# A helical minibinder against methylmalonyl-CoA epimerase

The starting design is an 83-residue minibinder that lays its first helix across a bacterial methylmalonyl-CoA epimerase. All structures and effects on binding described here are computed, not measured.

Target sequence: MNKVEHIGIAVQDLEKANLIYTQILGTEPYKSEQVTSEKVITSFFQCGESKIELLAATDETSVIAAFIQKRGEGLHHIAFSVDDIEAEMSRLKQAGFTLLSETPKPGADNKLICFVHPKDASGVLIELCQEKTSF

Starting design: GDDDEREDDYALLIVFYLISLLREYEERGKTAEDEARDPDVRRLVREYEDARRRYGPRFGIDFPSFFSDDERERVDELRRRLR

The two are predicted to dock like this:
């Protein structure tokens, strides 16, 4: 089954964006998480079965800061939940999409992930993600 | 022209992915030797090094600054193992 698992949005000012998205979505973020080594702080909003993730840089050396400098605030990536990531990767590779790995890789929250190069997706970074059984 | 949007956008994507992947492997206790056995890791490190050399001076981008100190050491160790 394929559904939107989350949408990542790069924002300049997290406090301001939290207020904007609280008004748009009608709910406050349910958590905030900072990963110091990645220099990113993320606010999480639940929207049905999907999440909205607002991504802000904690200092100017973050890849999120670089993204905003080059592309402006906005959509950073869309993640789709898949039931069988290897099958989906094979299907997309055969259809001519450029995948950023040959095999599924570990991602956050004990998931398997693979990225699709944005050149083959109208400039959007696409993530495939599969829930793993726990280890 | 070429069909690619921007080569420095691809370079930033490589850095983004490499940071994410190294973080996940570290949380799983993977060593540099373990990581170097992954062909995708080897390719990403080579692409990162190529991007750093080609685009760092050209666009004034300090690619190593995207990594933590520990991540820079890990990337350097992986680079040394790619022979």
């Amino acid at each position: 089954m394929n559904k939107v698992e989350h949408i990542g949005i790069a924002v300049q000012d997290l406090e301001k964006a939290n207020l904007i998205y609280t008004q748009i979505l009608g709910t406050e973020p349910y958590k905030s998480e900072q990963v110091t080594s990645e220099k990113v702080i993320t606010s999480f909003f639940q929207c049905g079965e999907s999440k909205i993730e607002l991504l802000a840089a904690t200092d100017e050396t973050s890849v999120i800061a670089a993204f905003i400098q080059k592309r402006g605030e906005g959509l950073h990536h869309i993640a789709f939940s898949v039931d069988d990531i290897e099958a989906e990767m094979s299907r997309l590779k055969q259809a001519g999409f450029t995948l950023l790995s040959e095999t599924p890789k570990p991602g956050a929250d004990n998931k398997l992930i693979c990225f699709v190069h944005p050149k083959d997706a109208s400039g959007v970074l696409i993530e495939l993600c599969q829930e793993k059984t726990s280890f | 022209g070429d069909d690619d949007e921007r080569e420095d956008d691809y370079a930033l994507l490589i850095v983004f992915y490499l940071i994410s992947l190294l973080r996940e492997y570290e949380e799983r206790g993977k060593t540099a030797e373990d990581e170097a056995r992954d062909p995708d890791v080897r390719r990403l490190v080579r692409e990162y090094e190529d991007a750093r050399r080609r685009y760092g001076p050209r666009f004034g981008i300090d690619f190593p600054s995207f990594f933590s100190d520990d991540e820079r050491e890990r990337v350097d160790e992986l680079r040394r193992r790619l022979r």

Near the beginning of helix 1, acidic side chains face the target's Lys70 and Arg71. The middle of the helix rests on target Val63, His76, Phe115 and Leu125, and its far end reaches target Lys105 and Pro106. Helix 3 and a loop of the binder flank this contact. Each variant is made from and compared with the template, meaning the best design so far.

## Helix 1 and its flanks

Binder Tyr10 rests against target His117. The replacement Tyr10Arg is modeled, and it appears to impair binding. The variant cannot be placed reliably, but a flexible cation is plausibly a poorer partner for histidine than an aromatic ring.

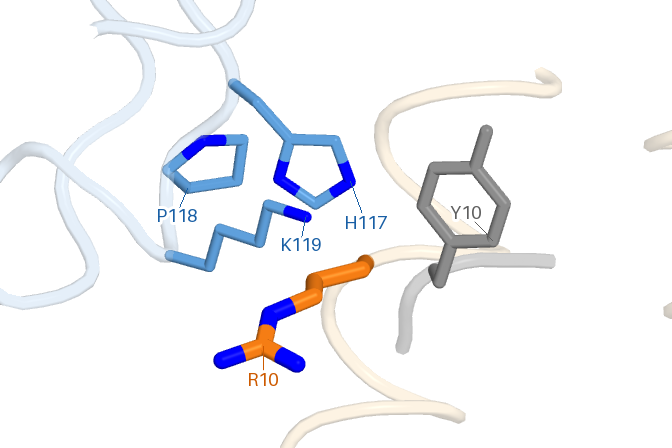
Tyr10Arg beside target His117, Pro118 and Lys119, with the old side chain gray, the new one orange and target residues blue. These views use one predicted model apiece and draw its polar contacts as dashes; the text follows the consensus of the predictions, so the two can differ.

Asp40Pro alters a helix 3 residue that hydrogen-bonds to the backbone of target Glu102 and Thr103 and forms a salt bridge with target Lys105. Against the template, predicted binding is weaker. No dependable pose emerges. Proline lacks the carboxylate behind those bonds, which is a likely cause.

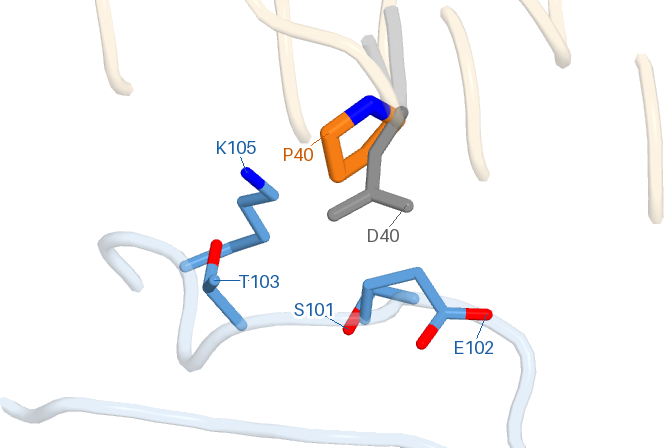
Asp40Pro, laid onto the template's pose, with target Ser101, Glu102, Thr103 and Lys105.

Binder Val15 leans on target Val63. Should Val15Ile be made, recognition is predicted to improve greatly, and this variant becomes the template. Isoleucine only grazes Val63, so its own contact does not explain the gain. Binder Tyr10, Ile14 and Phe16 newly meet target Gly123, His117 and Ile64, respectively, suggesting that the helix settles differently.

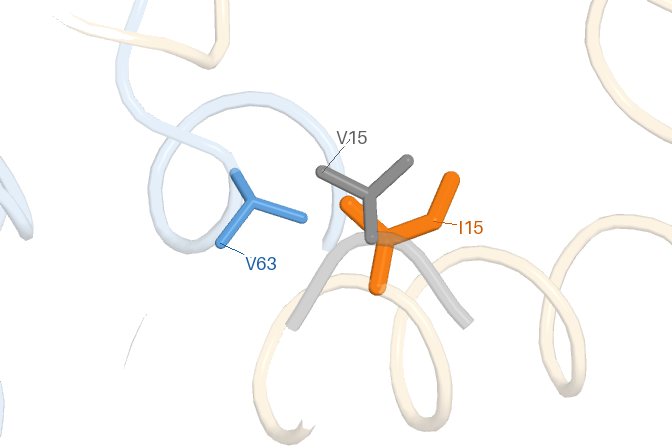
Val15Ile beside target Val63.

Binder Arg23 lies against target Val35 and forms a salt bridge with target Glu38. The binder with Arg23Tyr is expected to underperform the template by a wide margin. Its placement is uncertain, though losing the positive charge beside the glutamate may be responsible.

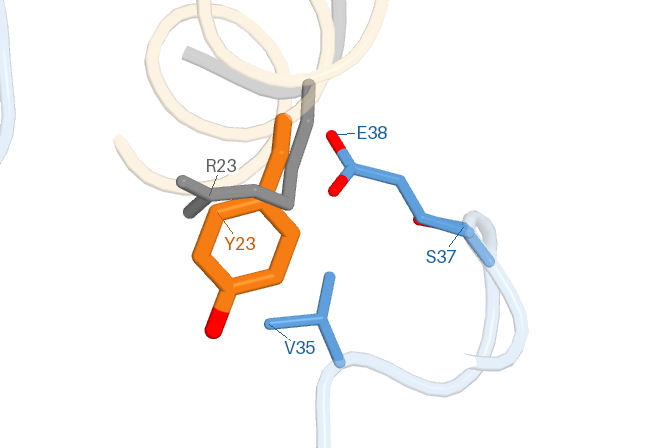
Arg23Tyr with target Val35, Ser37 and Glu38.

In the binder's flanking loop, Phe66 covers target Ser62, Val63 and Ala66. Where Phe66Leu is made, computed affinity falls sharply. Leucine retains only Val63, so it is probably too small to span this patch.

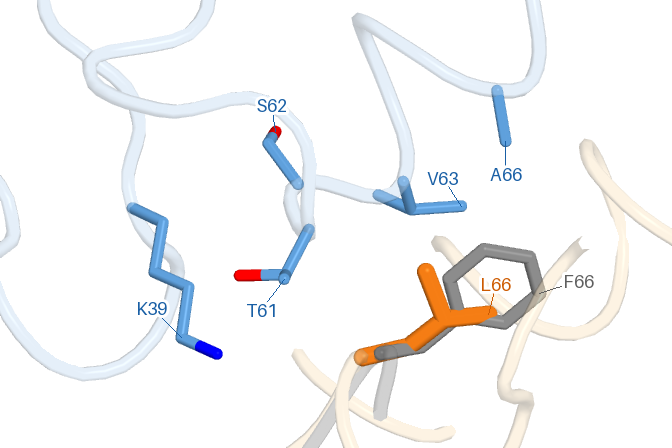
Phe66Leu with target Lys39, Thr61, Ser62, Val63 and Ala66.

Binder Leu21 sits against target Lys105 and Pro106. Compared with the template, the binder carrying Leu21Asp shows a large loss of predicted affinity. No reliable pose results. Despite the lysine's charge, the useful surface here seems to be its hydrocarbon stem and the proline ring.

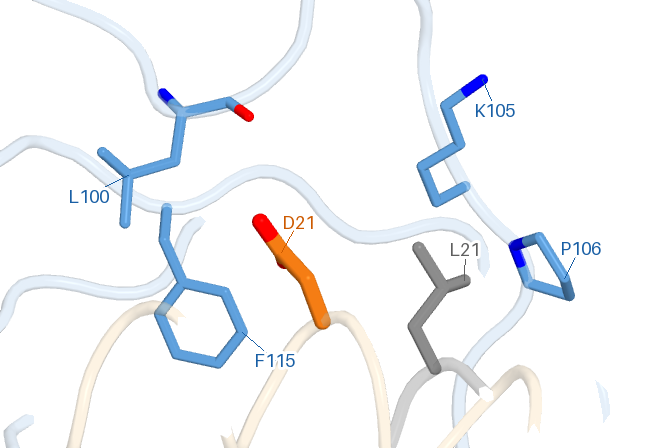
Leu21Asp, laid onto the template's pose, with target Leu100, Lys105, Pro106 and Phe115.

Binder Ile19 spans target Glu38 and Val63. When Ile19Val is modeled, it appears to weaken binding. Valine keeps Glu38 but loses Val63, presumably because it is a carbon shorter.

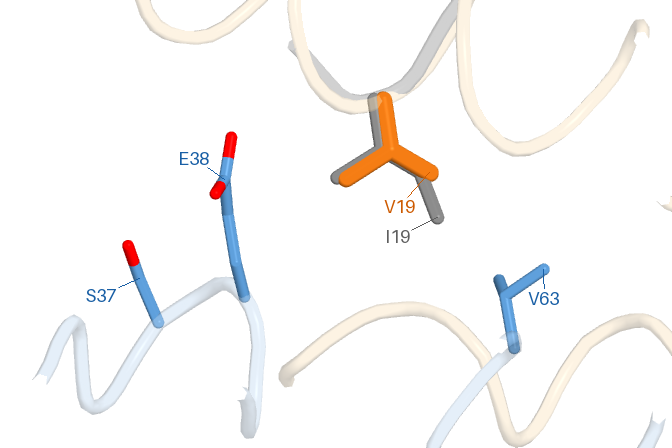
Ile19Val with target Ser37, Glu38 and Val63.

## The target segment around Lys105

Asp40Asn puts an amide in place of the carboxylate that engages the target's backbone and Lys105. Predicted binding is far weaker than the template's. The variant has no trustworthy pose, but since the two side chains are nearly the same shape, the result points to charge and hydrogen-bond acceptance.

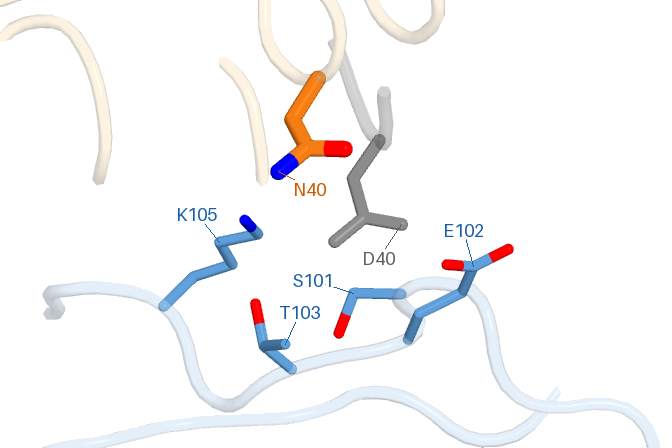
Asp40Asn, laid onto the template's pose, with target Ser101, Glu102, Thr103 and Lys105.

Binder Glu24 runs along target Pro106 and Gly107 and hydrogen-bonds to the backbone of target Ala108. Should Glu24Ser be made, recognition is expected to deteriorate severely. Serine bonds to the Pro106 backbone instead, and binder Leu21 loses touch with that proline. The site apparently calls for a longer reach.

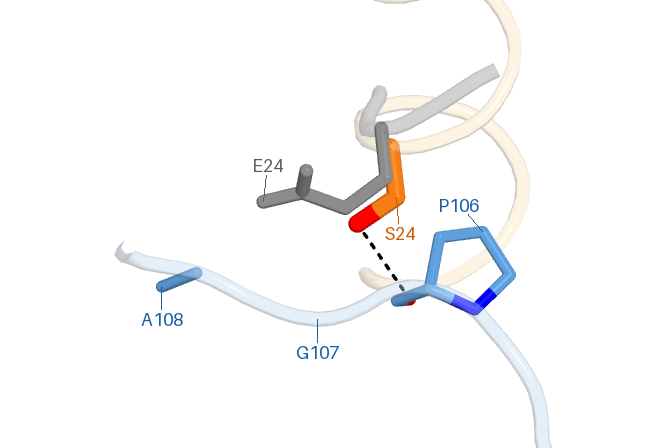
Glu24Ser with target Pro106, Gly107 and Ala108.

Arg43, in the binder's helix 3, only brushes target Glu102. The binder with Arg43Pro is predicted to fall far short of the template, and its pose is unresolved. With so little contact to lose, the likelier cause is that proline distorts the helix carrying Asp40.

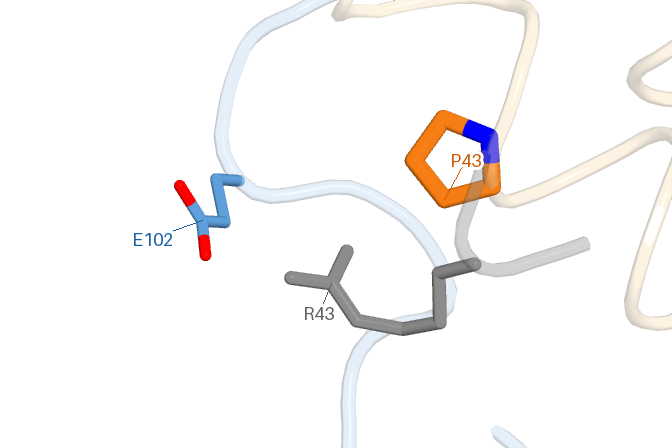
Arg43Pro, laid onto the template's pose, near target Glu102.

## The central patch and its charged borders

One variant combines Phe16Trp, Ser20Arg and Lys30Met. In the template, Phe16 touches target Val63, Ile64 and His76, Ser20 hydrogen-bonds to target Glu38, and Lys30 has no lasting contact with the target. Where all three replacements are made, computed affinity climbs, and they are carried forward. Tryptophan extends to target His77, Phe115 and Leu125, arginine lies against Glu38, and methionine stays free of the target. The broader ring may fill the patch better, but the separate contributions cannot be told apart here.

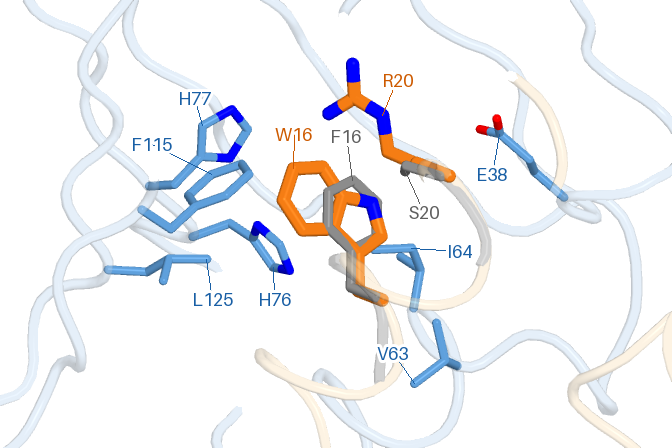
Phe16Trp and Ser20Arg with target Glu38, Val63, Ile64, His76, His77, Phe115 and Leu125.

Binder Asp9 forms a salt bridge with target Arg71. Relative to the template, the binder carrying Asp9Trp shows essentially no change in predicted affinity, and it is not kept. Tryptophan lies against target Phe67, Arg71 and Gly123, so added packing may offset the lost charge pair.

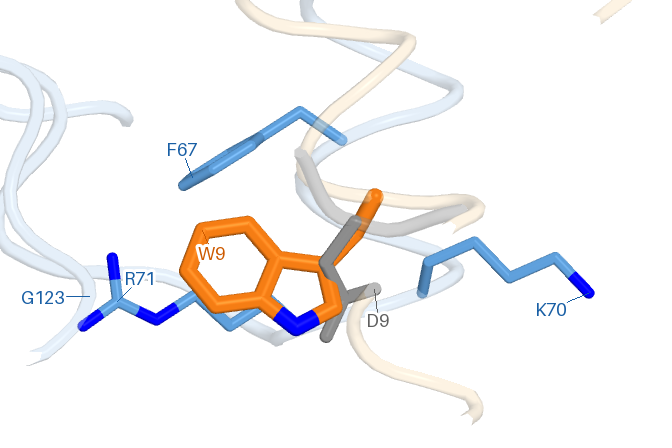
Asp9Trp with target Phe67, Lys70, Arg71 and Gly123.

Asp40Lys reverses the charge of the residue that holds target Glu102, Thr103 and Lys105. As modeled, it impairs binding severely. The variant finds no convincing position, and repulsion from Lys105 probably adds to the loss of the carboxylate's bonds.

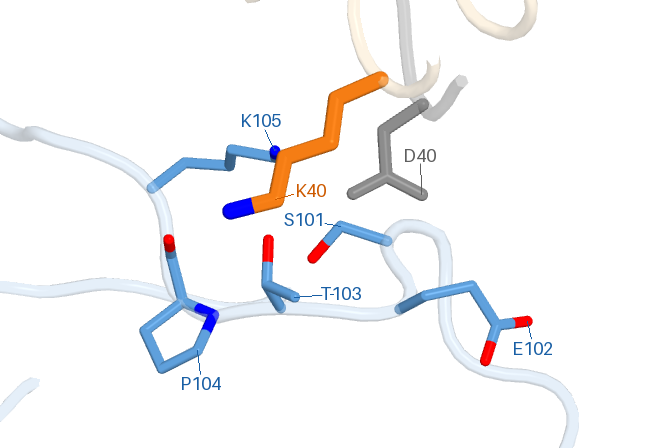
Asp40Lys, laid onto the template's pose, with target Ser101 through Lys105.

Asp40Gln offers the same target residues a longer, neutral side chain. Set against the template, its predicted binding is weaker. Glutamine hydrogen-bonds to target Thr103 and Lys105, but the salt bridge and the bond to the Glu102 backbone are gone. Neutral hydrogen bonds seem an incomplete substitute.

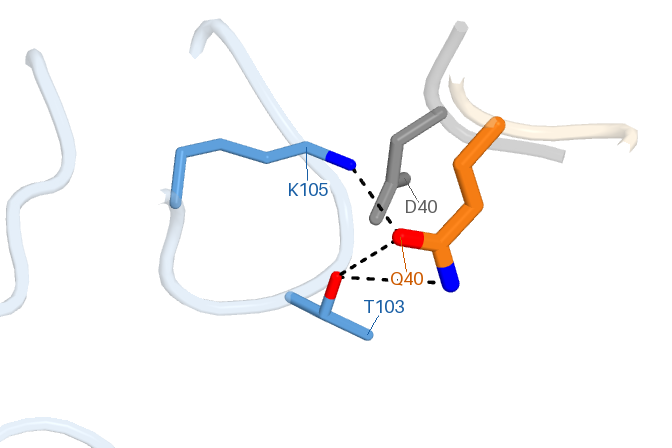
Asp40Gln, with the template laid onto the variant's pose, beside target Thr103 and Lys105.

Asp9Glu lengthens the acid paired with target Arg71. Should it be made, recognition is predicted to improve, and the variant becomes the template. Glutamate has the same packing partner and salt bridge, so the contacts leave the gain unexplained, although extra length may allow an easier geometry.

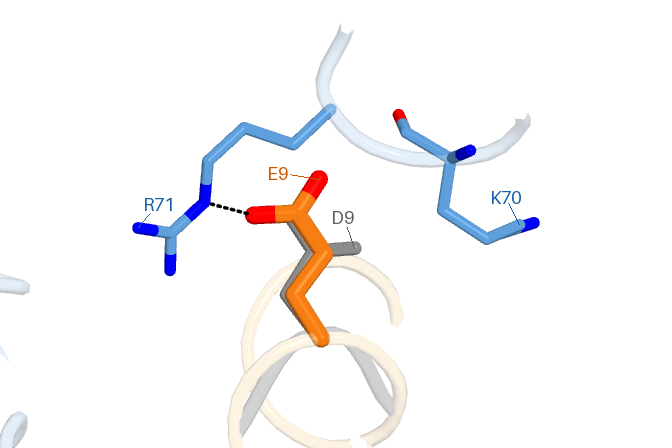
Asp9Glu with target Lys70 and Arg71.

Binder Leu13 nestles among target Phe67, His76, Pro118 and Leu125. The binder with Leu13Phe roughly matches the template in computed binding, and leucine stays. The ring meets the same residues, suggesting room for either hydrophobic shape.

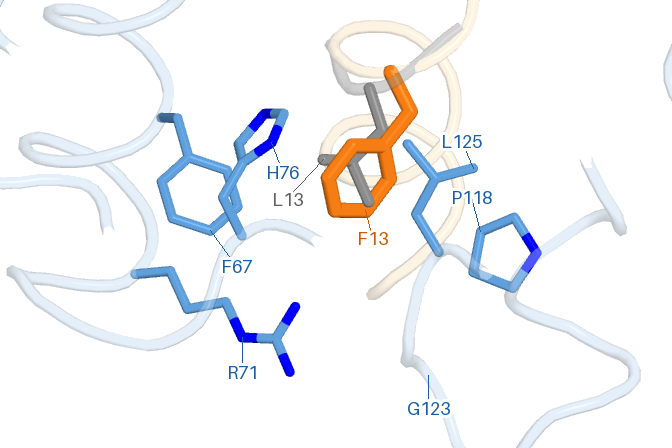
Leu13Phe with target Phe67, Arg71, His76, Pro118, Gly123 and Leu125.

Binder Trp16 now touches target Val63, Ile64, His76, His77, Phe115 and Leu125. Where Trp16Tyr is made, predicted affinity slips. Tyrosine loses Phe115 and Leu125 while keeping the rest, which supports the idea that the breadth of the indole matters.

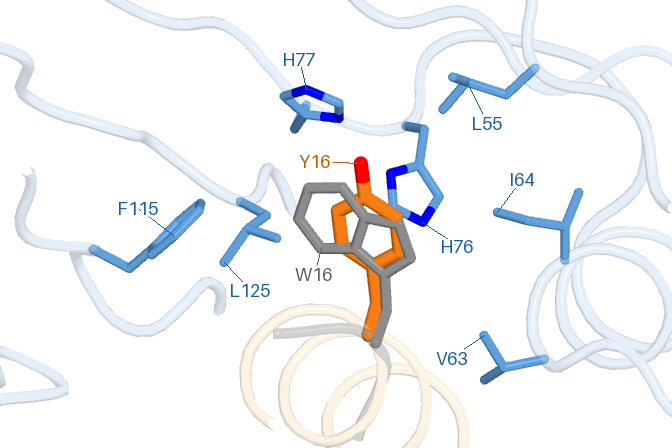
Trp16Tyr among target residues including Val63, His76, His77, Phe115 and Leu125.

## The target helix bearing Lys70

Binder Leu12 lies along target Val63, Ala66 and Lys70. Compared with the template, the binder carrying Leu12Val shows a steep loss of predicted affinity. Valine trades Lys70 for target Phe67, and binder Ile15 parts from Val63. A shorter, β-branched residue, less suited to a helix, may disturb the fit along this edge.

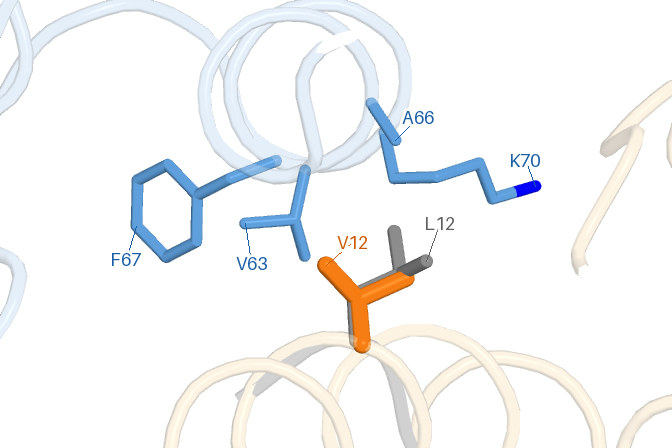
Leu12Val with target Val63, Ala66, Phe67 and Lys70.

Binder Asp8 forms a salt bridge with target Lys70. When Asp8Leu is modeled, it appears to enhance binding, and it is kept. Leucine takes over from binder Leu12 in resting against Lys70, while the backbone of binder Ser65 gains a hydrogen bond to target Thr61. Covering the lysine's hydrocarbon stem may be worth more here than pairing with its charge.

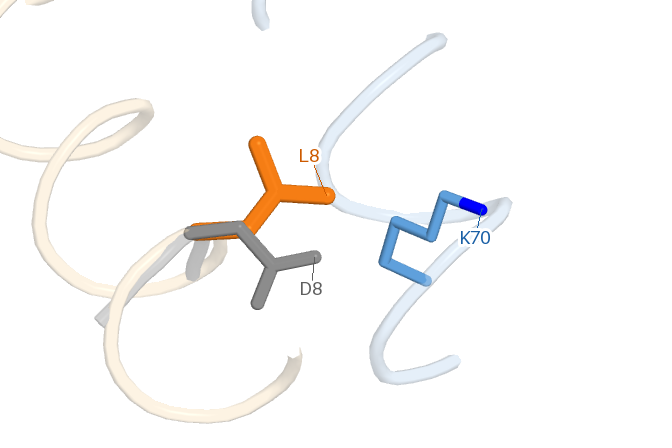
Asp8Leu beside target Lys70.

## The interface as a whole

The best design of the series carries Asp8Leu, Asp9Glu, Val15Ile, Phe16Trp, Ser20Arg and Lys30Met. It is predicted to bind far better than the start, and its interface is modeled with confidence.

Final design: GDDDERELEYALLIIWYLIRLLREYEERGMTAEDEARDPDVRRLVREYEDARRRYGPRFGIDFPSFFSDDERERVDELRRRLR

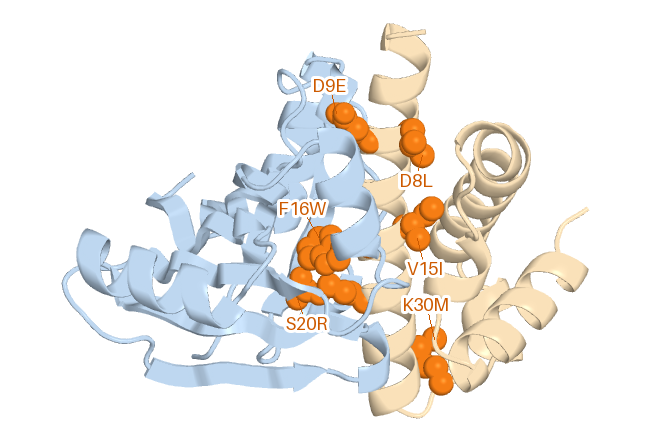
The final complex, with the target pale blue, the binder pale orange and side chains that differ from the start as orange spheres.

The predictions favor a full hydrophobic face on the binder's helix 1. That means leucine at 8 and 12 along the target helix bearing Lys70, leucine or phenylalanine at 13, isoleucine at 15 and 19 near target Val63, tryptophan at 16 in the central patch, and leucine at 21 against target Lys105 and Pro106. Aromatic rings are preferred at binder positions 10 and 66.

Around this face they favor particular charged residues: glutamate at 9 for target Arg71, arginine at 23 beside target Glu38, glutamate at 24 reaching the backbone of target Ala108, and aspartate at 40 for target Lys105 and the nearby backbone. They disfavor shortening the hydrophobic side chains, placing charge at 10 or 21, putting proline in helix 3, and giving up the carboxylate at 40.